The target is holo-[acyl-carrier-protein] synthase from Onion yellows phytoplasma.

Target sequence: MENIGIDLVEIKKIKKIGKDILAARILSSEEHQIYQIIQNPQSQLTFLAGRWASKEALFKAFQTPQKIDPTCQNYCNWSILNDKKGAPYVKNNTCTTFFNPILISITHTDNYALALVIVKKLPQSTS

Starting binder: EPAIFRPFSSPEDAPLREFLPFVLRAFRLLVDEVEGNPKEFEKLVRILAKQSPTLQKIIDKAGPDAYRLLFEGAKEQPSYPGYDV

Folding the sequences together gives this model.
């Protein structure tokens, strides 16, 4: 059970960095398209906080170095998107390691975002 | 209100108490993943507490029953695959 991660991001920290600066550092191209159409500045901050917390939690869940492709450690190569029902899901644009499935929970207030990530291992067939 | 809230009744506890509803919602995912096994739940929460000082503070404040109270509170949450709230 080493494939689990949690992270909390304070929106105050994003305000100190600058939201557009952080967006450039952490968002994928797909996430940038969503970010750019958000009109409400507070909603932009909560979007960033959620994606940042999710990617931090995801990287904490990957802390088994011998089993992790190093290219999976780039923030911008991961997209955290929402399906038609609004549930978050995770996509990687370059990592060839197959994970099945990645479960994610994202919650936020006006001040914080909290993310929990579970990366399930494929069953191993051994005797 | 879940019993995990009881140790956080003082005004000084408000910053930590603010997170409890969101922690419980997130931890519902853990309860489902371990199929309701409280020992497996505690193992996962111990791992997560090493990653999050805020979670470790919640556990320390809640005392010796922290894992049981978190487990019971998370079980009260609706079951679903995750959400962006």
């Amino acid at each position: 059970m080493e494939n689990i991660g949690i992270d909390l991001v304070e929106i105050k920290k994003i305000k100190k960095i600058g939201k557009d600066i952080l967006a450039a550092r952490i968002l994928s191209s797909e996430e940038h398209q969503i970010y750019q159409i958000i009109q409400n500045p507070q909603s932009q901050l909560t979007f960033l906080a959620g994606r940042w917390a999710s990617k931090e939690a995801l990287f904490k869940a990957f802390q088994t170095p011998q089993k992790i492709d190093p290219t999976c450690q780039n923030y911008c190569n991961w997209s955290i998107l929402n399906d038609k029902k609004g549930a978050p899901y995770v996509k990687n644009n370059t990592c060839t390691t197959f994970f099945n499935p990645i479960l994610i929970s994202i919650t936020h207030t006006d001040n914080y975002a909290l993310a929990l990530v579970i990366v399930k291992k494929l069953p191993q067939s051994t005797s | 209100e879940p019993a995990i809230f009881r140790p956080f009744s003082s005004p000084e506890d408000a910053p930590l108490r603010e997170f409890l509803p969101f922690v419980l919602r997130a931890f519902r995912l853990l309860v489902d993943e371990v199929e309701g096994n409280p020992k497996e739940f505690e193992k996962l929460v111990r791992i997560l507490a090493k990653q999050s000082p805020t979670l470790q503070k919640i556990i320390d404040k809640a005392g010796p029953d922290a894992y049981r109270l978190l487990f019971e509170g998370a079980k009260e949450q609706p079951s679903y695959p995750g959400y962006d709230v």

Every structure and outcome here is a computed prediction, and none rests on measurement.

## Ala26 to Gly

Ala26, in the binder's first helix, rests against the target's Leu116. What happens if it becomes Gly?

The mutant ranks about level with the starting design, which remains the parent, the design on which mutations are made. Gly26 only grazes target Ser105 and Leu116, and binder Val85 loses a backbone hydrogen bond to target His108. Alanine's methyl group apparently contributes little.

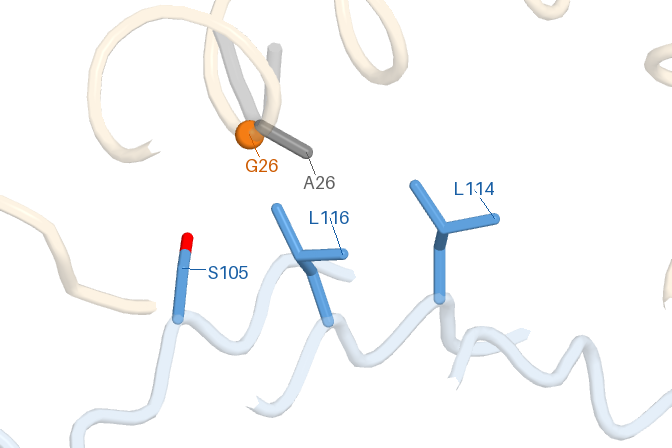
Ala26 to Gly near target Ser105, Leu114 and Leu116, with the old side chain gray, the new residue orange and target residues blue. These views use one predicted model apiece and draw its polar contacts as dashes; a bond that most other predictions lack is treated as absent in the text.

## Ala26 to Val

And if the same Ala26, lying against target Leu116, becomes Val?

This mutation is predicted to improve binding, and the mutant becomes the parent. Val26 reaches target Ser105, Thr107, Leu114 and Leu116. Binder Leu29 gains target Ser105, although binder Leu30 loosens its contacts. Valine's two methyl groups probably fill space over the target's strands that alanine leaves empty.

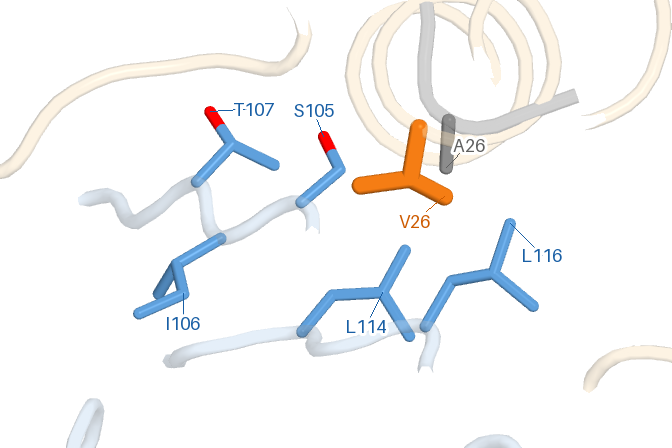
Ala26 to Val among target Ser105, Thr107, Leu114 and Leu116.

## Binder positions 30, 33 and 83

Leu30 brushes target Ile4, Leu116 and Ile118, Glu33 forms a salt bridge with target Lys120, and Tyr83 lies on target Gly86 and Ala87. What follows from Leu30 to Phe, Glu33 to Asp and Tyr83 to Trp?

The mutant ranks far lower and is set aside. Phe30 presses on the residues leucine brushed and Asp33 keeps the bridge, but Trp83 leaves tyrosine's partners. Binder Gln51 loses its backbone hydrogen bond to target Lys60. Added bulk may shift the binder, though no single mutation can be blamed.

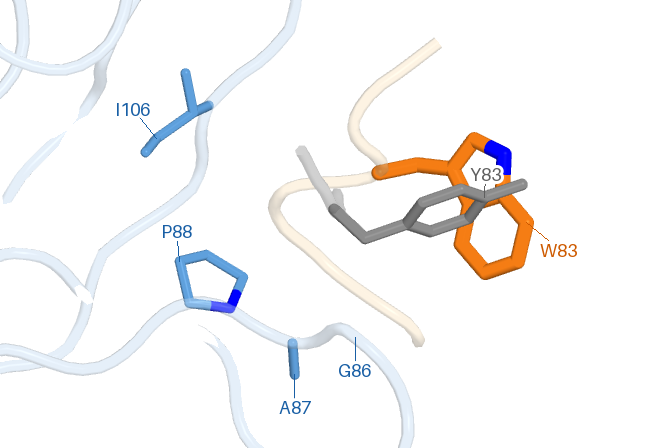
Tyr83 to Trp near target Gly86, Ala87, Pro88 and Ile106.

## Leu30 to Trp

Leu30 still sits loosely by target Ile4, Leu116 and Ile118. What does Leu30 to Trp do alone?

It is predicted to impair binding severely, so leucine stays. Trp30 meets target Ile4 and Ile118, but binder Leu29 loses target Ile104 and Leu116. The large ring seems to make its contacts at its neighbor's expense.

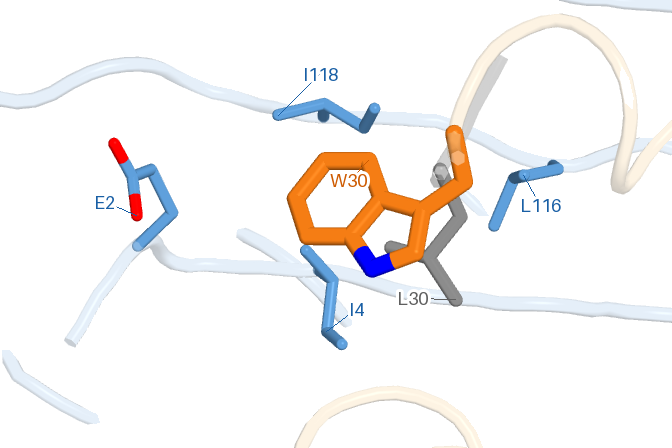
Leu30 to Trp beside target Ile4, Leu116 and Ile118.

## Val26 to Trp

Binder Val26 touches target Ser105, Thr107, Leu114 and Leu116. How does Trp fare in its place?

It ranks far lower, and valine is kept. Trp26 hydrogen-bonds to target Ser105 and reaches target Ile6 and Ala115, yet binder Leu29 comes off target Leu103 and Ile104. The site probably has limited room, which Gly and Ala underfill, Val suits and Trp exceeds.

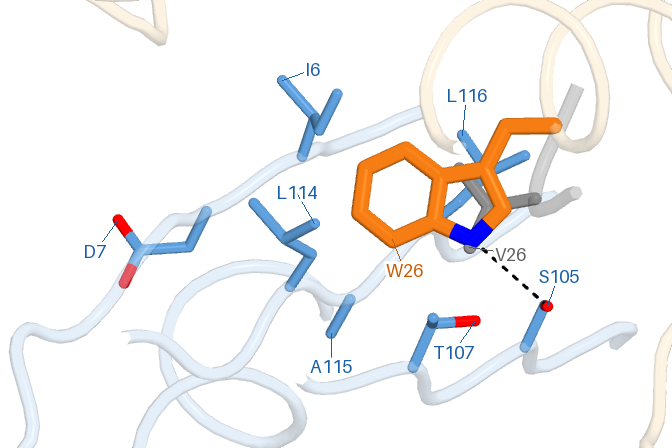
Val26 to Trp among target Ile6, Ser105, Leu114, Ala115 and Leu116.

## Binder positions 29, 33 and 44

Leu29 covers target Leu103, Ile104, Ser105, Leu116 and Ile118. Glu33 pairs with target Lys120, and Leu44 touches target Glu2 and Ile4. What about Leu29 to Lys, Glu33 to Lys and Leu44 to Asp?

Together they rank lower, and the parent stands. Lys29 retains only target Ser105, Lys33 bridges to target Glu2 instead, and Asp44 keeps target Ile4. Putting charges against nonpolar surface is a likely cost, since they must shed water to fit there.

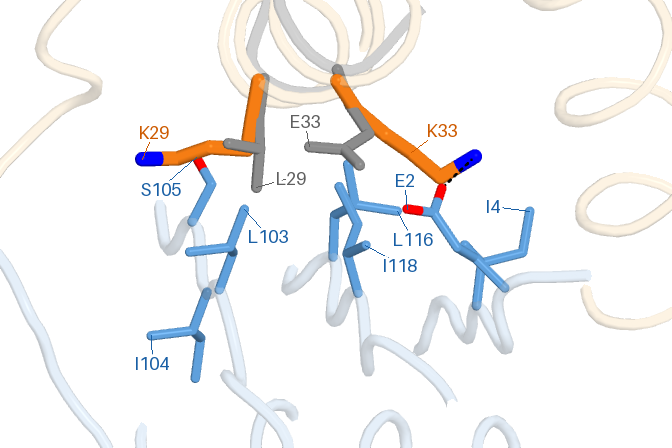
Leu29 to Lys and Glu33 to Lys near target Glu2, Leu103, Ser105 and Ile118.

## Binder positions 30, 48 and 83

Leu48, in the second helix, lies on target Ile4, Gly5, Ile6 and Leu116. Leu30 skims target Ile118, and Tyr83 meets target Gly86 and Ala87. Where do Leu30 to Lys, Leu48 to Tyr and Tyr83 to Leu take us?

The mutant ranks far below the parent and is dropped. It cannot be placed reliably on the target, so there are no contacts to explain the loss.

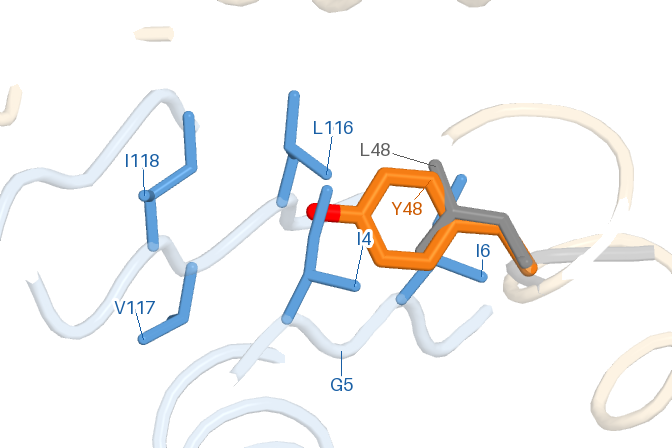
Leu48 to Tyr, with the mutant overlaid on the parent's pose, near target Ile4, Gly5, Ile6 and Leu116.

## Binder positions 22, 44 and 84

Phe22 rests on target Thr107 and Thr109, Leu44 touches target Glu2 and Ile4, and Asp84 forms a salt bridge with target Arg51. What should we expect from Phe22 to Leu, Leu44 to Trp and Asp84 to Val?

The mutant ranks higher, and all three mutations pass into the new parent. Leu22 adds target His108 and Leu114, Trp44 spreads over target Met1, Asn3 and Ile4, and Val84 gives up the bridge. Binder Glu18 gains a hydrogen bond to target Asn111, while binder Val23 and Arg25 reach target Leu114 and Thr107, respectively. The first helix may now sit more snugly, but the credit belongs to the set.

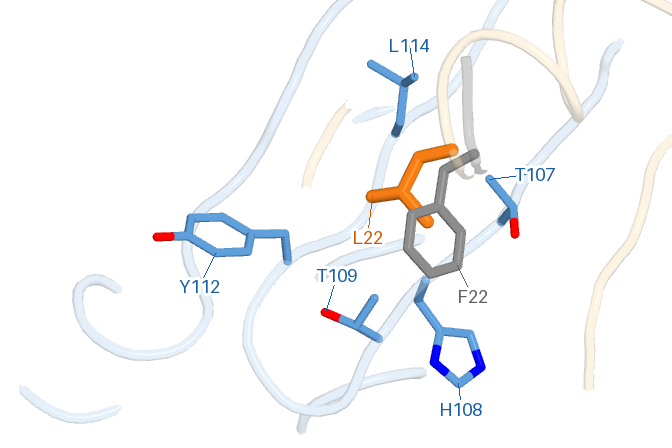
Phe22 to Leu beside target Thr107, His108, Thr109 and Leu114.

## Gly82 to Ser

Gly82, in the binder's tail, has only glancing contact with target Pro88 and Ile106. Does changing it to Ser matter?

The ranking hardly moves, and glycine stays. Ser82 finds no lasting partner on the target, which suggests that this position contributes little.

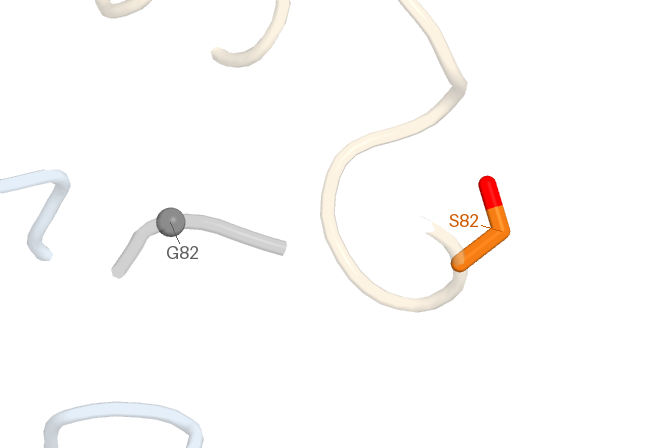
Gly82 to Ser, with the parent overlaid on the new pose and no target residue near enough to draw.

## Binder positions 47, 80 and 83

Ile47 touches target Ile4, Tyr80 grazes target Ala87, and Tyr83 now rests on target Pro88. What comes of Ile47 to Leu, Tyr80 to Arg and Tyr83 to Trp?

Predicted binding is essentially unchanged, and the parent is retained. Leu47 and Trp83 make only light contacts, and Arg80 makes no steady one. These positions look peripheral, which hints that Trp83 was not the main trouble earlier.

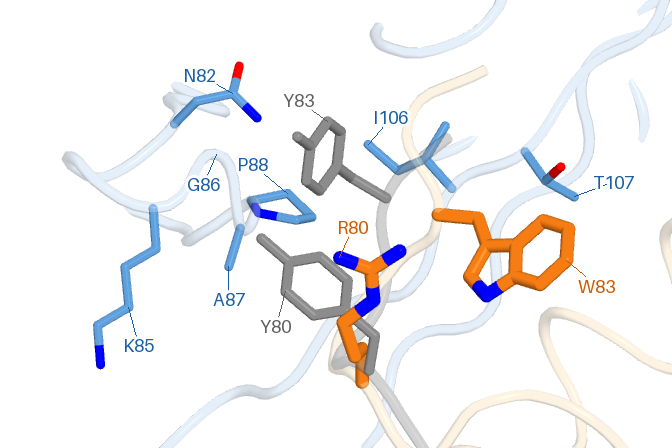
Tyr83 to Trp and Tyr80 to Arg near target Ala87, Pro88, Ile106 and Thr107.

## Binder positions 25, 29 and 30

Arg25 leans on target Thr107, Leu29 spans the patch around target Leu103 and Leu116, and Leu30 now contacts target Met1, Ile4 and Ile118. How do Arg25 to Met, Leu29 to Val and Leu30 to Phe compare?

They are predicted to impair binding and are not kept. Met25 holds target Thr107, but Val29 scarcely reaches its patch, and Phe30 trades target Ile118 for Leu116. Binder Ile47 also loses target Ile4. Lost reach at 29, extra bulk at 30 or both could be responsible.

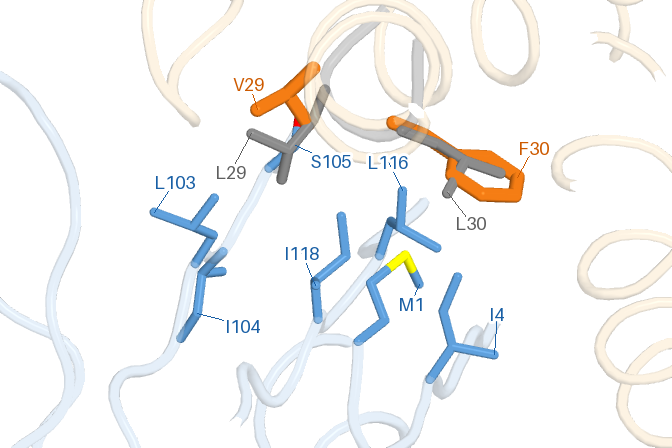
Leu30 to Phe and Leu29 to Val near target Ile4, Leu103, Leu116 and Ile118.

## Ile47 to Val

Binder Ile47 has target Ile4 as its partner. What if we shorten it by one carbon, to Val?

Mutant and parent rank about equally, so isoleucine remains. Val47 still meets target Ile4, which presumably makes the extra carbon dispensable.

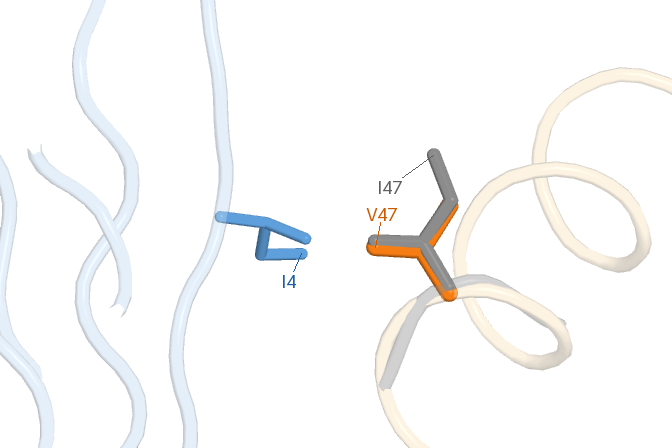
Ile47 to Val beside target Ile4.

## Binder positions 25, 33 and 52

Arg25 contacts target Thr107, Glu33 bridges to target Lys120, and Ser52 brushes target Ile6. What is the effect of Arg25 to Tyr, Glu33 to Asp and Ser52 to Glu?

There is no clear change in rank, and the parent carries on. Tyr25 and Asp33 preserve those interactions. Glu52 hydrogen-bonds to the backbone of target Leu8 but sits near target Asp7, where repulsion between like charges may cancel any benefit.

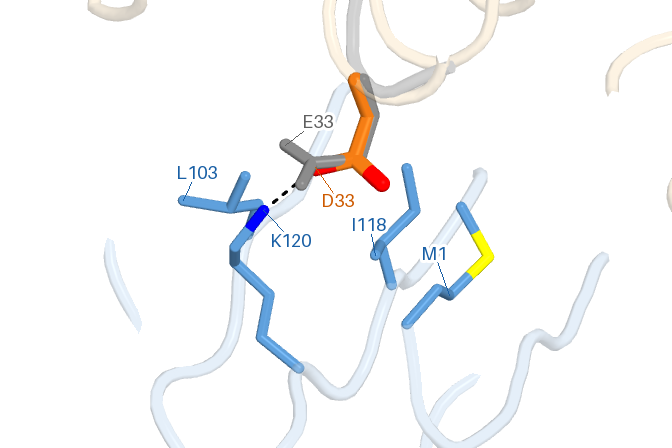
Glu33 to Asp near target Met1, Leu103, Ile118 and Lys120.

## Binder positions 22, 44 and 82

Leu22 lies across target Thr107, His108, Thr109 and Leu114. Trp44 covers target Met1, Asn3 and Ile4, and Gly82 skims target Pro88. What happens with Leu22 to Glu, Trp44 to Leu and Gly82 to Val?

This mutant ranks lower and is discarded. Glu22 hydrogen-bonds to target Thr107 but loses target His108 and Leu114. Leu44 returns to target Glu2 and Ile4, and Val82 has no stable contact. Binder Glu18 and Val23 also lose their partners, so the new hydrogen bond probably cannot repay the lost packing.

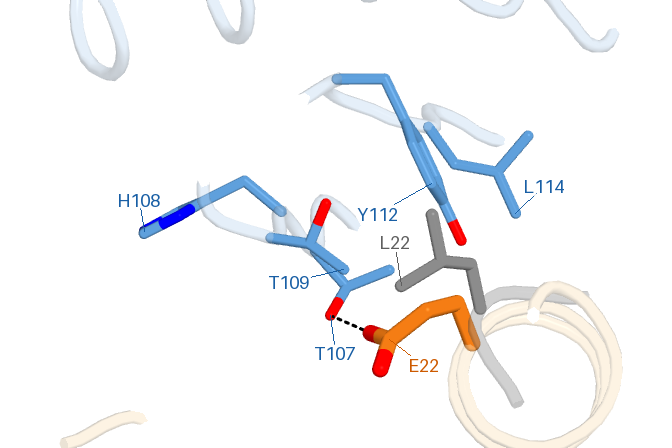
Leu22 to Glu among target Thr107, Thr109, Tyr112 and Leu114.

## Binder positions 18, 19 and 48

Glu18 hydrogen-bonds to target Asn111, Phe19 touches target Leu8, and Leu48 lies on target Ile4, Gly5, Ile6 and Leu116. How do Glu18 to Asp, Phe19 to Trp and Leu48 to Phe fare?

The combination is predicted to impair binding, leaving the parent in place. Trp19 adds target Tyr112 and Phe48 keeps leucine's partners, but the shorter Asp18 loses the hydrogen bond. Binder Leu30 also leaves target Ile4 and Ile118. The missing bond or crowding by larger side chains might explain the drop.

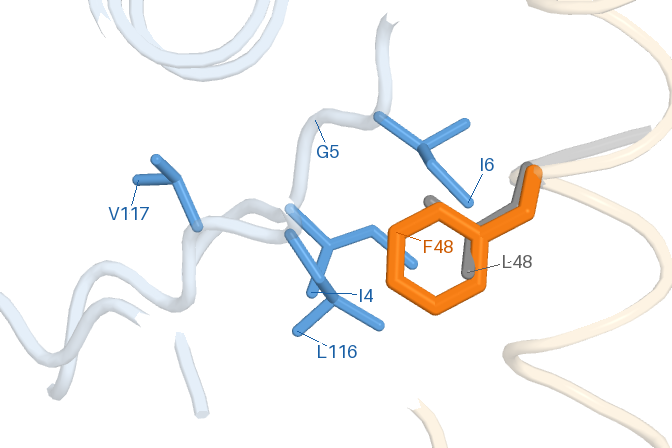
Leu48 to Phe against target Ile4, Gly5, Ile6 and Leu116.

## Binder positions 27, 48 and 84

Phe27 lightly touches target Ile6 and Leu116, where Leu48 sits firmly, and Val84 grazes target His108. What about Phe27 to Ala, Leu48 to Ile and Val84 to Ala?

The result is roughly a tie, and none is adopted. Ile48 keeps all of leucine's partners, while both alanines make only faint contacts. A similar side chain at 48 seems sufficient, and the ring at 27 appears expendable.

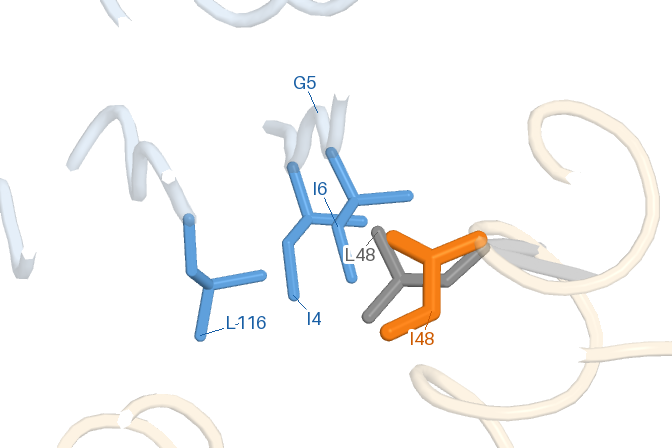
Leu48 to Ile against target Ile4, Gly5, Ile6 and Leu116.

## Val84 to Asp

Binder Val84, just within reach of target His108, replaced an Asp that paired with target Arg51. What does restoring Asp do?

It leaves the rank about the same, and valine stays. Asp84 brushes target Ile106 without re-forming the salt bridge. The earlier gain therefore probably comes from binder Leu22, Trp44 or both.

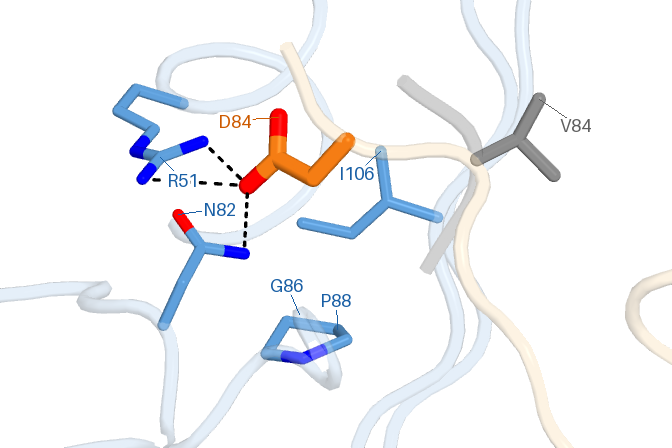
Val84 to Asp, with the parent overlaid on the new pose, near target Arg51, Pro88 and Ile106.

## Binder positions 22, 25 and 30

Leu22 spans target Thr107 through Thr109 and Leu114, Arg25 meets target Thr107, and Leu30 contacts target Met1, Ile4 and Ile118. Where do Leu22 to Val, Arg25 to Leu and Leu30 to Tyr land?

They rank far lower and are rejected. Val22 loses target His108 and Thr109, Leu25 makes only weak contact, and Tyr30 loses target Ile118. Packing seems to loosen along the first helix, though the individual effects cannot be separated.

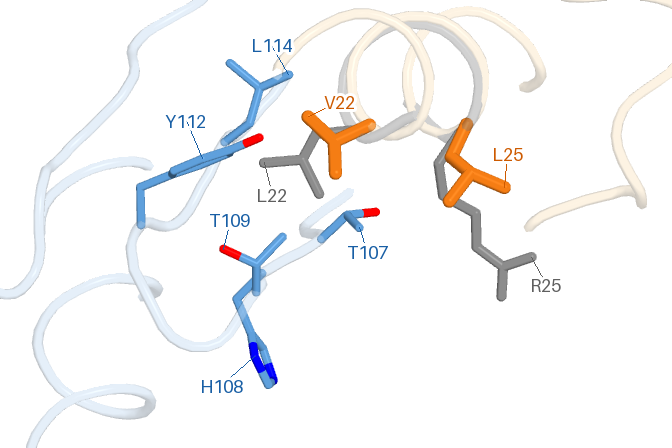
Leu22 to Val and Arg25 to Leu near target Thr107, His108, Thr109 and Leu114.

## Binder positions 19, 27 and 44

Phe19 rests on target Leu8, Phe27 skims target Ile6 and Leu116, and Trp44 covers target Met1, Asn3 and Ile4. What follows from Phe19 to Lys, Phe27 to Val and Trp44 to Tyr?

Predicted binding holds about steady, and the parent is kept. Lys19 lies against target Leu8 and Tyr112, perhaps using its hydrocarbon stem. Val27 grazes target Leu116, and Tyr44 retains only target Ile4. A new contact between binder Thr54 and target Leu8 may help offset the losses.

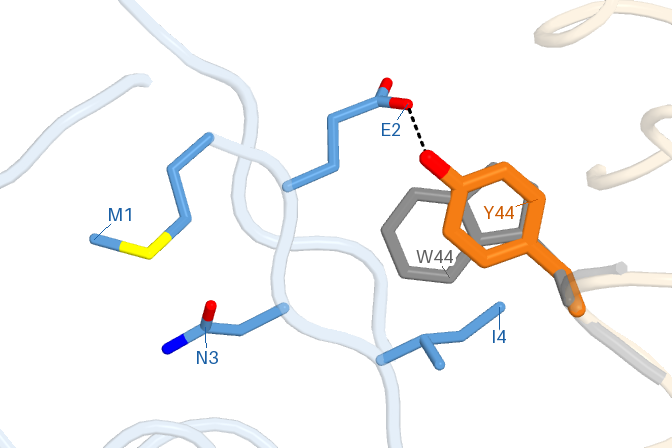
Trp44 to Tyr beside target Met1, Glu2, Asn3 and Ile4.

## What the target wants

The best design carries Ala26 to Val, Phe22 to Leu, Leu44 to Trp and Asp84 to Val, and it ranks far higher than the start, with a confidently modelled interface.

Final binder: EPAIFRPFSSPEDAPLREFLPLVLRVFRLLVDEVEGNPKEFEKWVRILAKQSPTLQKIIDKAGPDAYRLLFEGAKEQPSYPGYVV

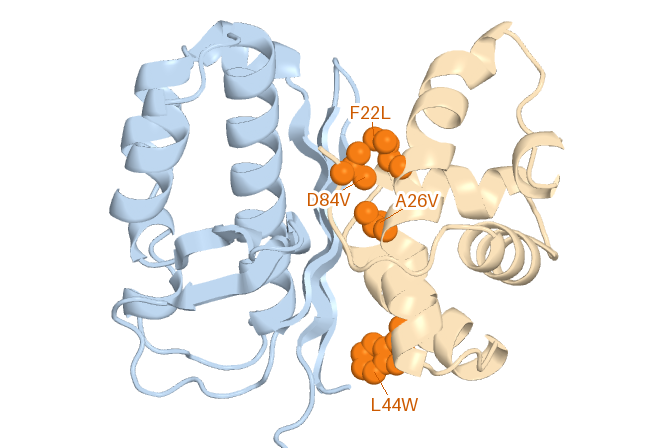
The final complex, with the target pale blue, the binder pale orange and side chains that differ from the start as orange spheres.

The predictions favor medium-sized nonpolar side chains where the binder's first helix crosses the target's strands. Val26, over target Ser105, Thr107, Leu114 and Leu116, has the clearest support because it is tested alone. Leucine appears preferred at binder positions 22, 29 and 30, although that evidence comes mostly from combined mutations.

On the second helix, the models favor Leu or Ile at 48, against target Ile4 through Ile6, and possibly an aromatic ring at 44. Polar contacts border this core: binder Glu18 bonds to target Asn111, binder Gln51 to the backbone of target Ile4 and Ile6, and Glu or Asp at binder position 33 pairs with target Lys120. Binder positions 19, 25, 27 and 47 and the tail tolerate some variation.

The predictions argue against Trp at binder position 26 or 30, and every mutant that replaces Leu30 ranks lower. Less directly, they discourage charged or shortened side chains at 22 and 29. They favor a side chain that fills its own space while leaving its neighbors seated on the target.